# Side-chain requirements for a minibinder against a Rhodospirillales polyketide cyclase

A tryptophan lies on the β-sheet of a polyketide cyclase from Rhodospirillales, offering a broad aromatic surface among small and charged residues. This sheet is the site addressed by a 68-residue minibinder.

Target sequence: MLSTGSPNTAGSGSKASIGWKPIWTKFKTRTPAMTVIETTPPENILELKRVFAAPKPLLFKVWTQPEHMVRWWGCADATNNEIQSDLRPGGAFSVRMELADGTVHRIWGEYRETDEPNRLVFTWSWAGETGFDGGDTLVTVTFEEVSGGTEVILRHENFTKVEDRDSHGEGWGASLDRLVGFLADL

Starting binder: QRLRDRLVILVGGKEIELEQNEAFFDEILAMDAASFRERFGLSAAVYSDEDVEFYLKFAQRVVDRERQ

Backbone model:
């Protein structure tokens, strides 16, 4: 799940979203939180890496088609998801996600690369109280065939605040956990 | 010549067709949130002013993109 969209502070983002623990939990056979968070030295960059037991074309499809995206983006409590996507270089997408507690996340962006089934690059801006905050952060998702499935590497960069990076790490991590379940139910 | 046959965005699960002519594009680019809400019937019981601003900015971005 994306963070609740109320980026409180990096402190409320919790230590579990940064880090060391997800790496070695990958040895568990039934660990739903198998997301490996790898931080890189620049404070404005988030990188997450995870192997899914699914082929690359399927992962690209579920990542890019709104009817699939609404099923795994965000948290399980999201009940009023509105996603649209013009999947081409220069095409726009928007995400409006309403949580059960009434919190609303509003994100929009523009695709820069759409190299099916290998790679996506898109901008990522989120709505603040009076406008869009975060400027144009950039997300790169790569899909590589590996033993046991497909390795997905998500790199999110150009954050201007560490707390926004950390909250997005929590949000992406939660969403990737849900993606495991979504893929199993296809 | 580079305009798509139909230019559609989704607001509230409803398709909104953006007419592909310069007068309509100018109208969208000049709208404020109140005009957008009224023009496209975005119920205040469902969509806050922030939601309407969000979808308005999205529509304006789509129009800007198509003009390029």
């Amino acid at each position: 799940m994306l963070s609740t969209g109320s980026p409180n502070t990096a402190g409320s983002g919790s230590k579990a979203s940064i880090g060391w623990k997800p790496i070695w939990t990958k040895f568990k056979t039934r660990t739903p939180a198998m997301t490996v968070i790898e931080t890189t030295p620049p404070e404005n960059i988030l990188e997450l890496k995870r192997v899914f037991a699914a082929p690359k074309p399927l992962l690209f499809k579920v990542w890019t088609q709104p009817e699939h995206m609404v099923r795994w983006w965000g948290c399980a409590d999201a009940t009023n998801n509105e996603i649209q996507s013009d999947l081409r270089p220069g095409g726009a997408f928007s995400v409006r996600m309403e949580l059960a507690d009434g919190t609303v996340h509003r994100i929009w962006g523009e695709y820069r690369e759409t190299d099916e089934p290998n790679r996506l690059v898109f901008t990522w801006s989120w709505a603040g109280e009076t406008g869009f905050d975060g400027g144009d952060t950039l997300v790169t998702v790569t899909f590589e065939e590996v033993s046991g499935g497909t390795e997905v590497i998500l790199r999110h960069e150009n954050f201007t605040k560490v707390e926004d990076r950390d909250s997005h790490g929590e949000g992406w991590g939660a969403s990737l956990d849900r993606l495991v379940g979504f893929l199993a139910d296809l | 010549q580079r305009l798509r046959d139909r230019l559609v965005i989704l607001v509230g699960g409803k398709e909104i067709e953006l007419e592909q002519n310069e007068a309509f594009f100018d109208e969208i680019l000049a709208m404020d949130a109140a005009s957008f809400r009224e023009r496209f019937g975005l119920s205040a019981a469902v969509y806050s002013d922030e939601d309407v601003e969000f979808y308005l900015k999205f529509a304006q971005r789509v129009v800007d993109r198509e003009r390029q």

All structures and effects on binding described here are computed predictions, not measurements.

The tryptophan, Trp108, belongs to a target site running from Glu82 to Phe132. The binder lays its third helix across this surface, while its first strand and the following loop meet the target's Glu82 and Gln84. Every replacement is made in the binder, and each design is built from and compared with the current lead, initially the starting sequence.

## 1. Alanine in place of Glu50

With alanine in place of Glu50, the predicted effect is positive. Both residues, on the third helix, only graze the target's Arg106. Elsewhere, Lys57 gains contact with the target's Trp108 and Phe54 loses it with Phe132, but these shifts do not clearly explain the gain. This design becomes the current lead.

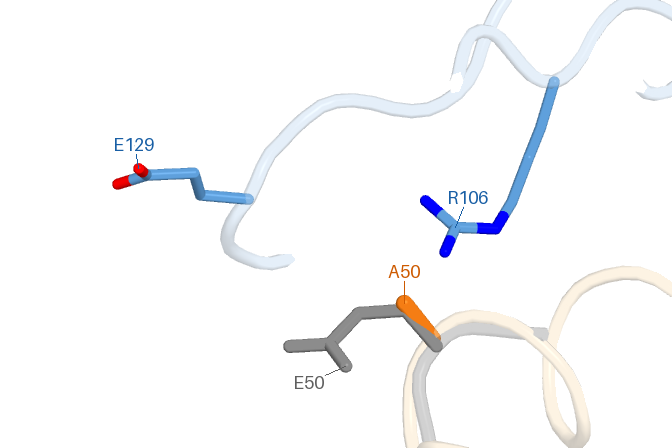
Alanine (orange) in place of Glu50 (gray), with the target's Arg106 and Glu129 in blue. Throughout, dashed lines are the polar contacts of just the one model drawn; the discussion ignores those that don't recur across predictions.

## 2. Glutamate in place of Phe54, lysine in place of Tyr55

These replacements bring a large predicted loss. In the current lead, Phe54 rests against the target's Ser94, Arg96, Arg106, Ile107 and Trp108, while Tyr55 hydrogen-bonds to Glu82. The variant cannot be placed reliably. Burying a charge where a ring sat is probably costly, although either change could be responsible.

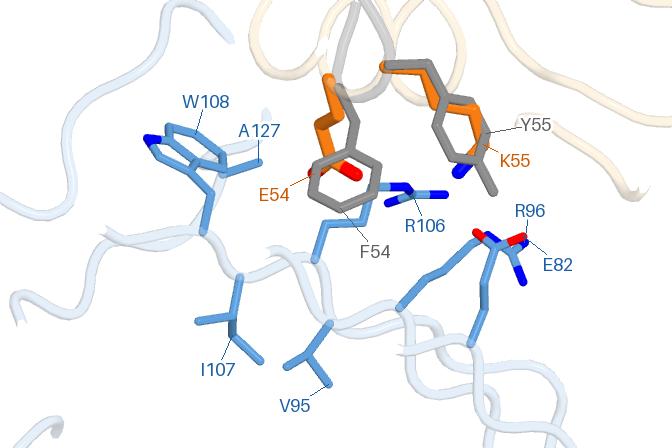
Glutamate and lysine in place of Phe54 and Tyr55, laid onto the earlier pose near the target's Glu82, Arg96, Arg106 and Trp108.

## 3. Tyrosine in place of Asp51, arginine in place of Tyr55

The predicted effect of this pair is strongly negative, and no dependable binding mode emerges. Asp51, on the third helix, normally forms salt bridges with the target's Arg96 and Arg106. Removing its negative charge while adding a positive one nearby plausibly turns attraction into repulsion.

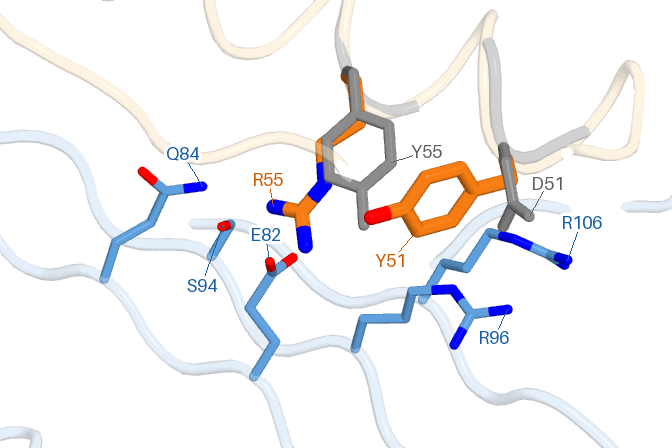
Tyrosine and arginine in place of Asp51 and Tyr55, laid onto the earlier pose near the target's Glu82, Arg96 and Arg106.

## 4. Alanine in place of Arg2, tryptophan in place of Tyr55

Together these leave predicted binding essentially unchanged, and neither is kept. Loop residue 2 loses a salt bridge to the target's Asp86, but also an unfavorable approach to Arg88. Trp55 exchanges the hydrogen bond to the target's Glu82 for packing against Glu82 and Arg96, suggesting that this bond is dispensable when a ring remains.

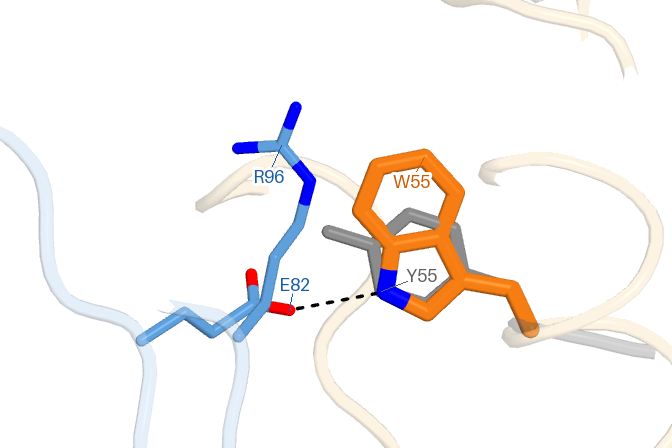
Tryptophan in place of Tyr55, with the target's Glu82 and Arg96.

## 5. Alanine in place of Phe58

A large predicted loss follows from this replacement alone. Phe58 projects from the third helix onto the target's Gln84, Ala92, Phe93 and Ser94. A methyl group presumably covers too little of that patch, and the binder's position becomes uncertain.

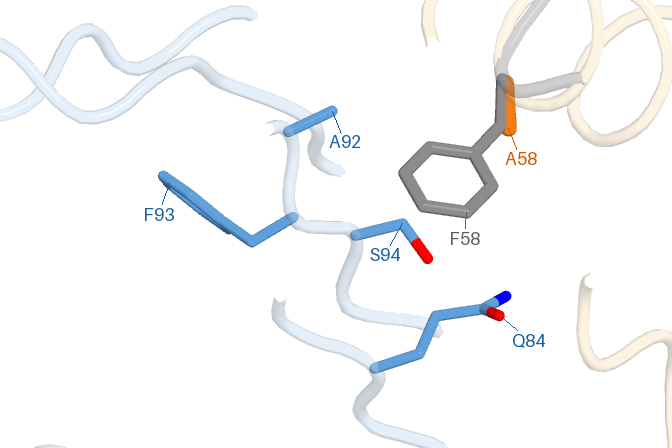
Alanine in place of Phe58, laid onto the earlier pose over the target's Gln84, Ala92, Phe93 and Ser94.

## 6. Glutamate in place of Asp51, arginine in place of Tyr55

Here the predicted effect is strongly negative, with no trustworthy model of the complex. Glutamate preserves the charge that pairs with the target's Arg96 and Arg106, so suspicion falls on Arg55, shared with design 3. Glutamate's extra length could also spoil the salt bridges, however.

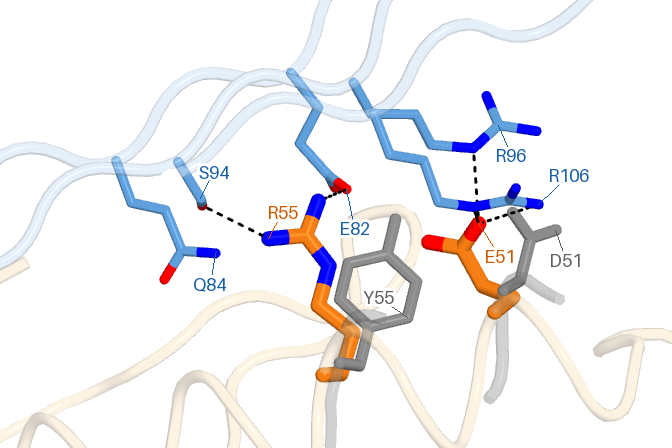
Glutamate and arginine in place of Asp51 and Tyr55, with the target's Glu82, Arg96 and Arg106.

## 7. Asparagine in place of Gly12, tryptophan in place of Lys57

This design gives a predicted loss. Asn12 retains the loop's backbone hydrogen bond to the target's Glu82, and Trp57, like lysine, lies against Trp108 and Phe132. The binder nevertheless shifts: Tyr47 gains a hydrogen bond to the target's Glu82 while Gly13 loses one, and Arg65 releases the backbone of the target's Pro89. Either replacement could drive the rearrangement.

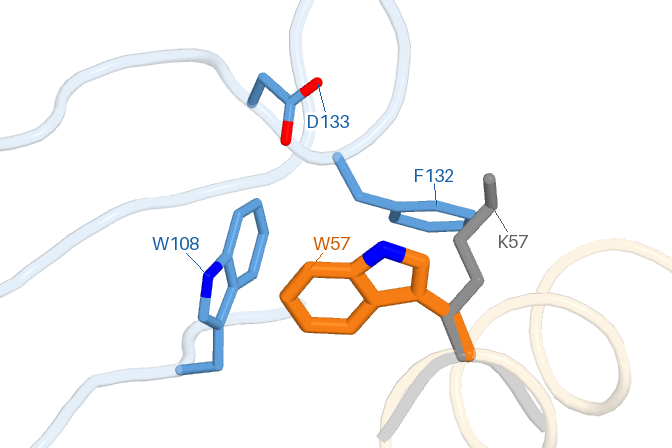
Tryptophan in place of Lys57, with the old binder laid onto the new pose near the target's Trp108, Phe132 and Asp133.

## 8. Glutamine in place of Ile9, leucine in place of Asp51

The outcome is a large predicted loss, without a reliable placement. Ile9, on the first strand, only brushes the target's Gln84. Leucine cannot reproduce Asp51's salt bridges to the target's arginines, which is the more obvious explanation, though glutamine might also disturb the binder's strand.

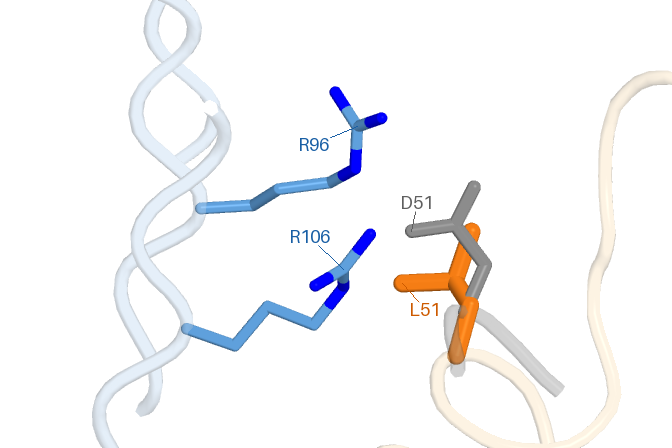
Leucine in place of Asp51, laid onto the earlier pose beside the target's Arg96 and Arg106.

## 9. Tyrosine in place of Leu10

The predicted effect is neutral, and leucine stays. Tyr10 keeps the strand's packing and backbone hydrogen bond with the target's Gln84, but no longer packs against Glu82. Backbone bonding needs no particular side chain, which may explain the tolerance.

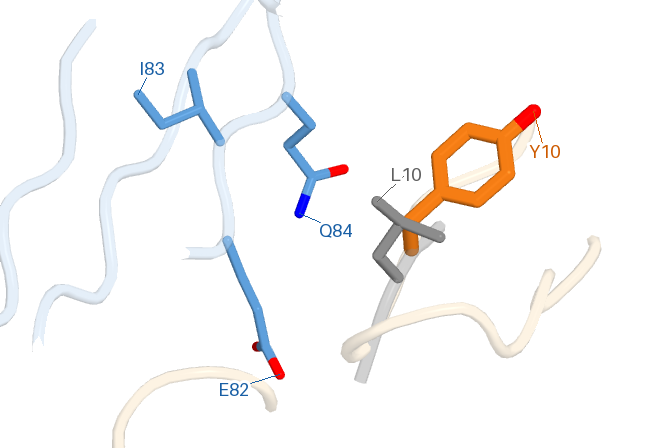
Tyrosine in place of Leu10, with the target's Glu82, Ile83 and Gln84.

## 10. Serine in place of Asp51, glutamate in place of Arg65

This combination has a strongly negative predicted effect and leaves the complex ill defined. Serine removes the charge facing the target's Arg96 and Arg106. Further along the helix, Arg65 donates hydrogen bonds to the target's backbone at Pro89 and Gly90, which a carboxylate cannot do. Both ends of the helical contact may therefore suffer.

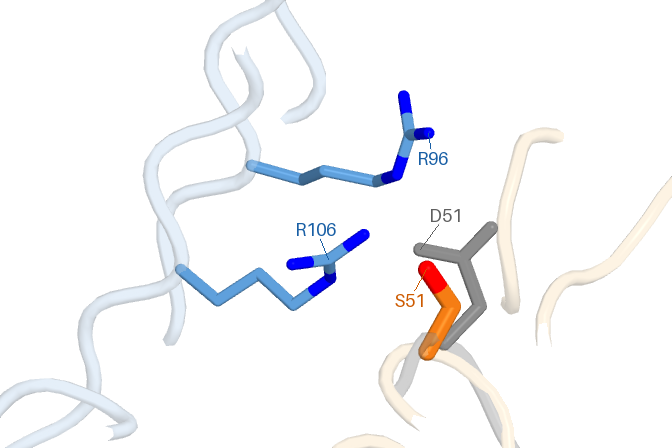
Serine in place of Asp51, laid onto the earlier pose beside the target's Arg96 and Arg106.

## 11. Serine in place of Ile9, aspartate in place of Ala50

A large predicted loss results, and the binder finds no convincing position. The contacts do not explain this, since Ile9 and Ala50 scarcely reach the target's Gln84 and Arg106, respectively. The binder's fold may be affected, as serine suits strands less than isoleucine, and aspartate suits helices less than alanine.

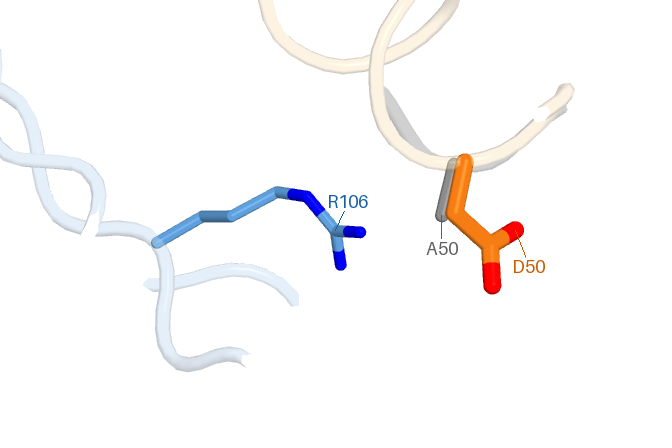
Aspartate in place of Ala50, with the target's Arg106.

## 12. Isoleucine in place of Phe58

Predicted binding is about the same, so phenylalanine remains. Isoleucine packs against the target's Ser94 but gives up Gln84, Ala92 and Phe93. Set beside the alanine result, this suggests that hydrophobic bulk matters more here than aromaticity.

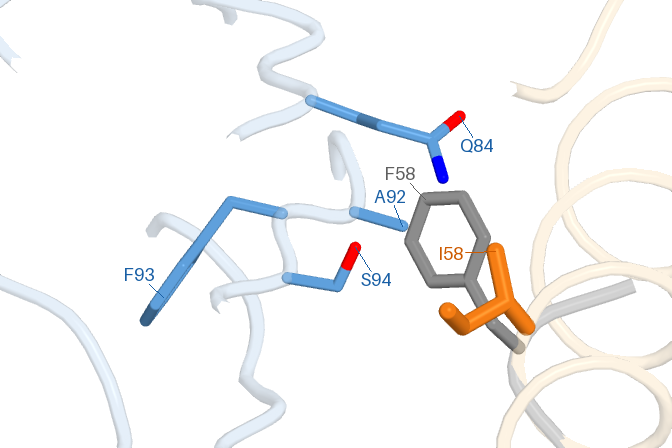
Isoleucine in place of Phe58, with the target's Gln84, Ala92, Phe93 and Ser94.

## 13. Tyrosine in place of Phe54

This replacement yields neither a predicted gain nor a loss and is not adopted. Tyrosine keeps most of the ring's packing and adds hydrogen bonds, including those to the target's Ser94 and the backbone of Val95 and Arg96. These may merely repay the cost of stripping water from the hydroxyl group.

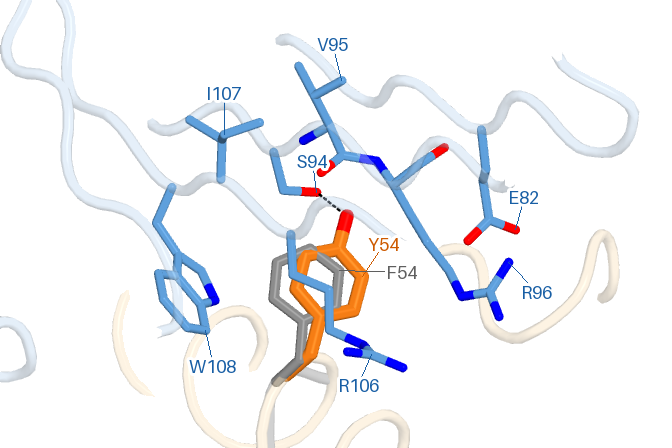
Tyrosine in place of Phe54, with the target's Ser94, Val95, Arg96, Arg106 and Trp108.

## 14. Serine in place of Phe58

The predicted effect is negative. Serine makes only glancing contact with the target's Ser94 and Trp108, and Phe54 loses its packing against the target's Ile107. This again points to a need for bulk, though the contacts do not show why serine costs less than alanine.

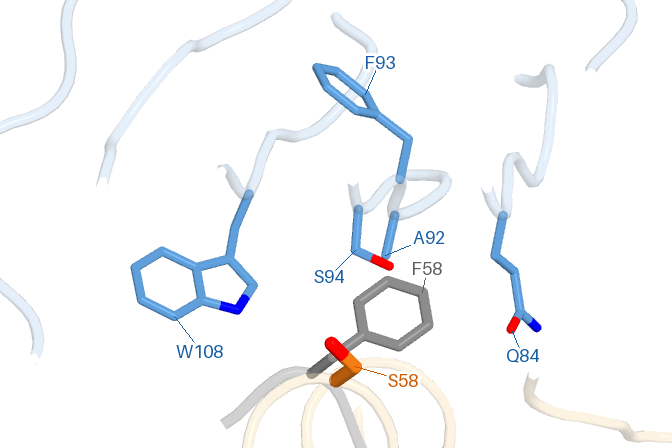
Serine in place of Phe58, with the target's Gln84, Ala92, Phe93, Ser94 and Trp108.

## 15. Arginine in place of Lys57, alanine in place of Asp64

The pair produces a predicted gain, and both replacements join Ala50 in the current lead. Arg57 packs against the target's Phe132, whereas lysine also reaches Trp108; position 64 has no persistent target contact before or after. The contacts thus offer no clear cause. Alanine may stabilize the third helix, but neither replacement is tested alone.

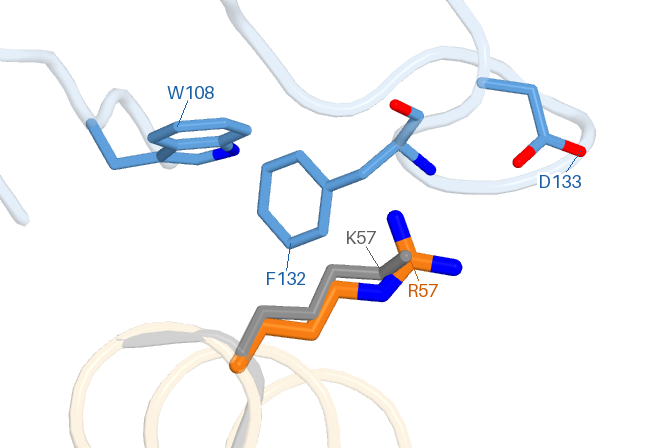
Arginine in place of Lys57, with the target's Trp108, Phe132 and Asp133.

## 16. Lysine in place of Leu3, phenylalanine in place of Arg61

The predicted effect is positive, and both are carried forward. Loop residue 3 makes no lasting contact in either form. On the third helix, Arg61 packs only against the target's Trp108, whereas Phe61 also covers Ala92, Gly109 and Glu110. A flat ring should suit this shallow patch and is the likelier source of the gain, although Lys3 may contribute.

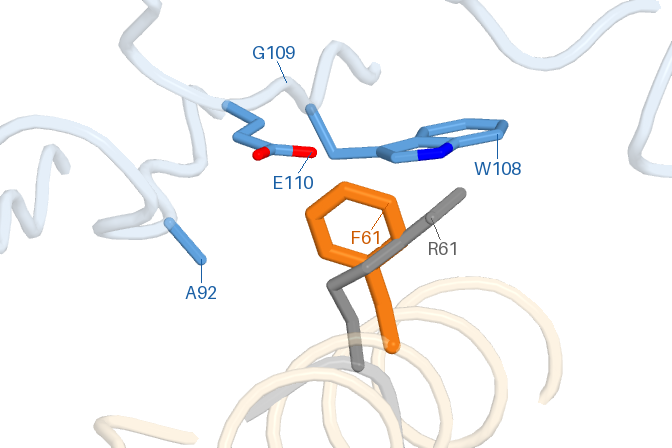
Phenylalanine in place of Arg61, with the target's Ala92, Trp108, Gly109 and Glu110.

## 17. Tryptophan in place of Phe61, methionine in place of Glu66

These replacements lead to a predicted loss and are not retained. Trp61 still meets the target's Ala92 and Glu110 but loses Trp108 and Gly109, while Met66 forfeits the salt bridge to the target's Arg88. An oversized ring, the missing charge pair or both could account for the result.

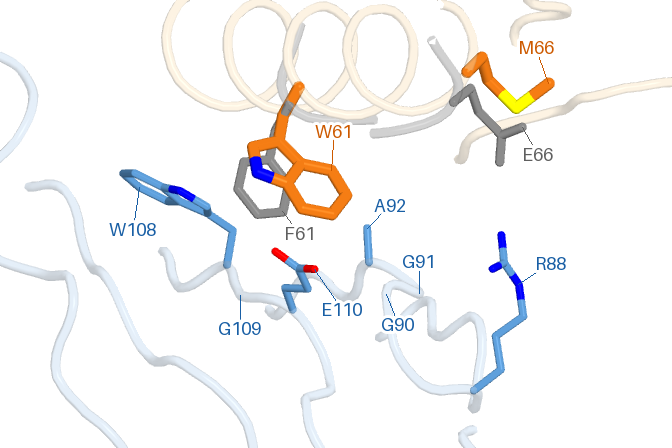
Tryptophan and methionine in place of Phe61 and Glu66, with the target's Arg88, Ala92, Trp108 and Glu110.

## What the target wants from a binder

Design 16 is the best overall, with a large predicted gain over the start. Its new residues are Lys3, Ala50, Arg57, Phe61 and Ala64.

Final binder: QRKRDRLVILVGGKEIELEQNEAFFDEILAMDAASFRERFGLSAAVYSDADVEFYLRFAQFVVARERQ

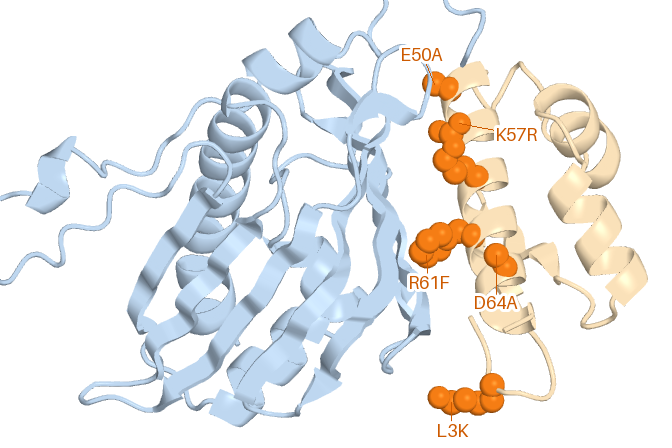
The final complex, with the target pale blue, the binder pale orange and side chains that differ from the start as orange spheres.

The predictions favor a helix that presents a hydrophobic ridge to the sheet around the target's Ala92, Ser94 and Trp108. Binder position 54 suits phenylalanine or tyrosine, and position 58 needs nonpolar bulk, from phenylalanine or isoleucine. Phenylalanine appears preferable at 61, although that evidence comes from paired replacements.

Polar contacts border the ridge. The favored design keeps Asp51 opposite the target's Arg96 and Arg106, Arg65 against Gly90 and Glu110, and Glu66 beside Arg88. Tyr55, for which tryptophan seems an acceptable substitute, faces the target's Glu82, and Arg57 lies against Trp108 and Phe132 in the final model. Backbone hydrogen bonds tie binder residues 10, 12 and 13 to the target's Gln84 and Glu82. At the margin, alanine is preferred to glutamate at 50.

The predictions most directly disfavor small side chains at 58. They also argue against introducing charge at 54 or 55, reversing it at 65, and replacing Asp51 or Ile9. Every design with such a change shows a large predicted loss, though each contains a second replacement that may share the blame.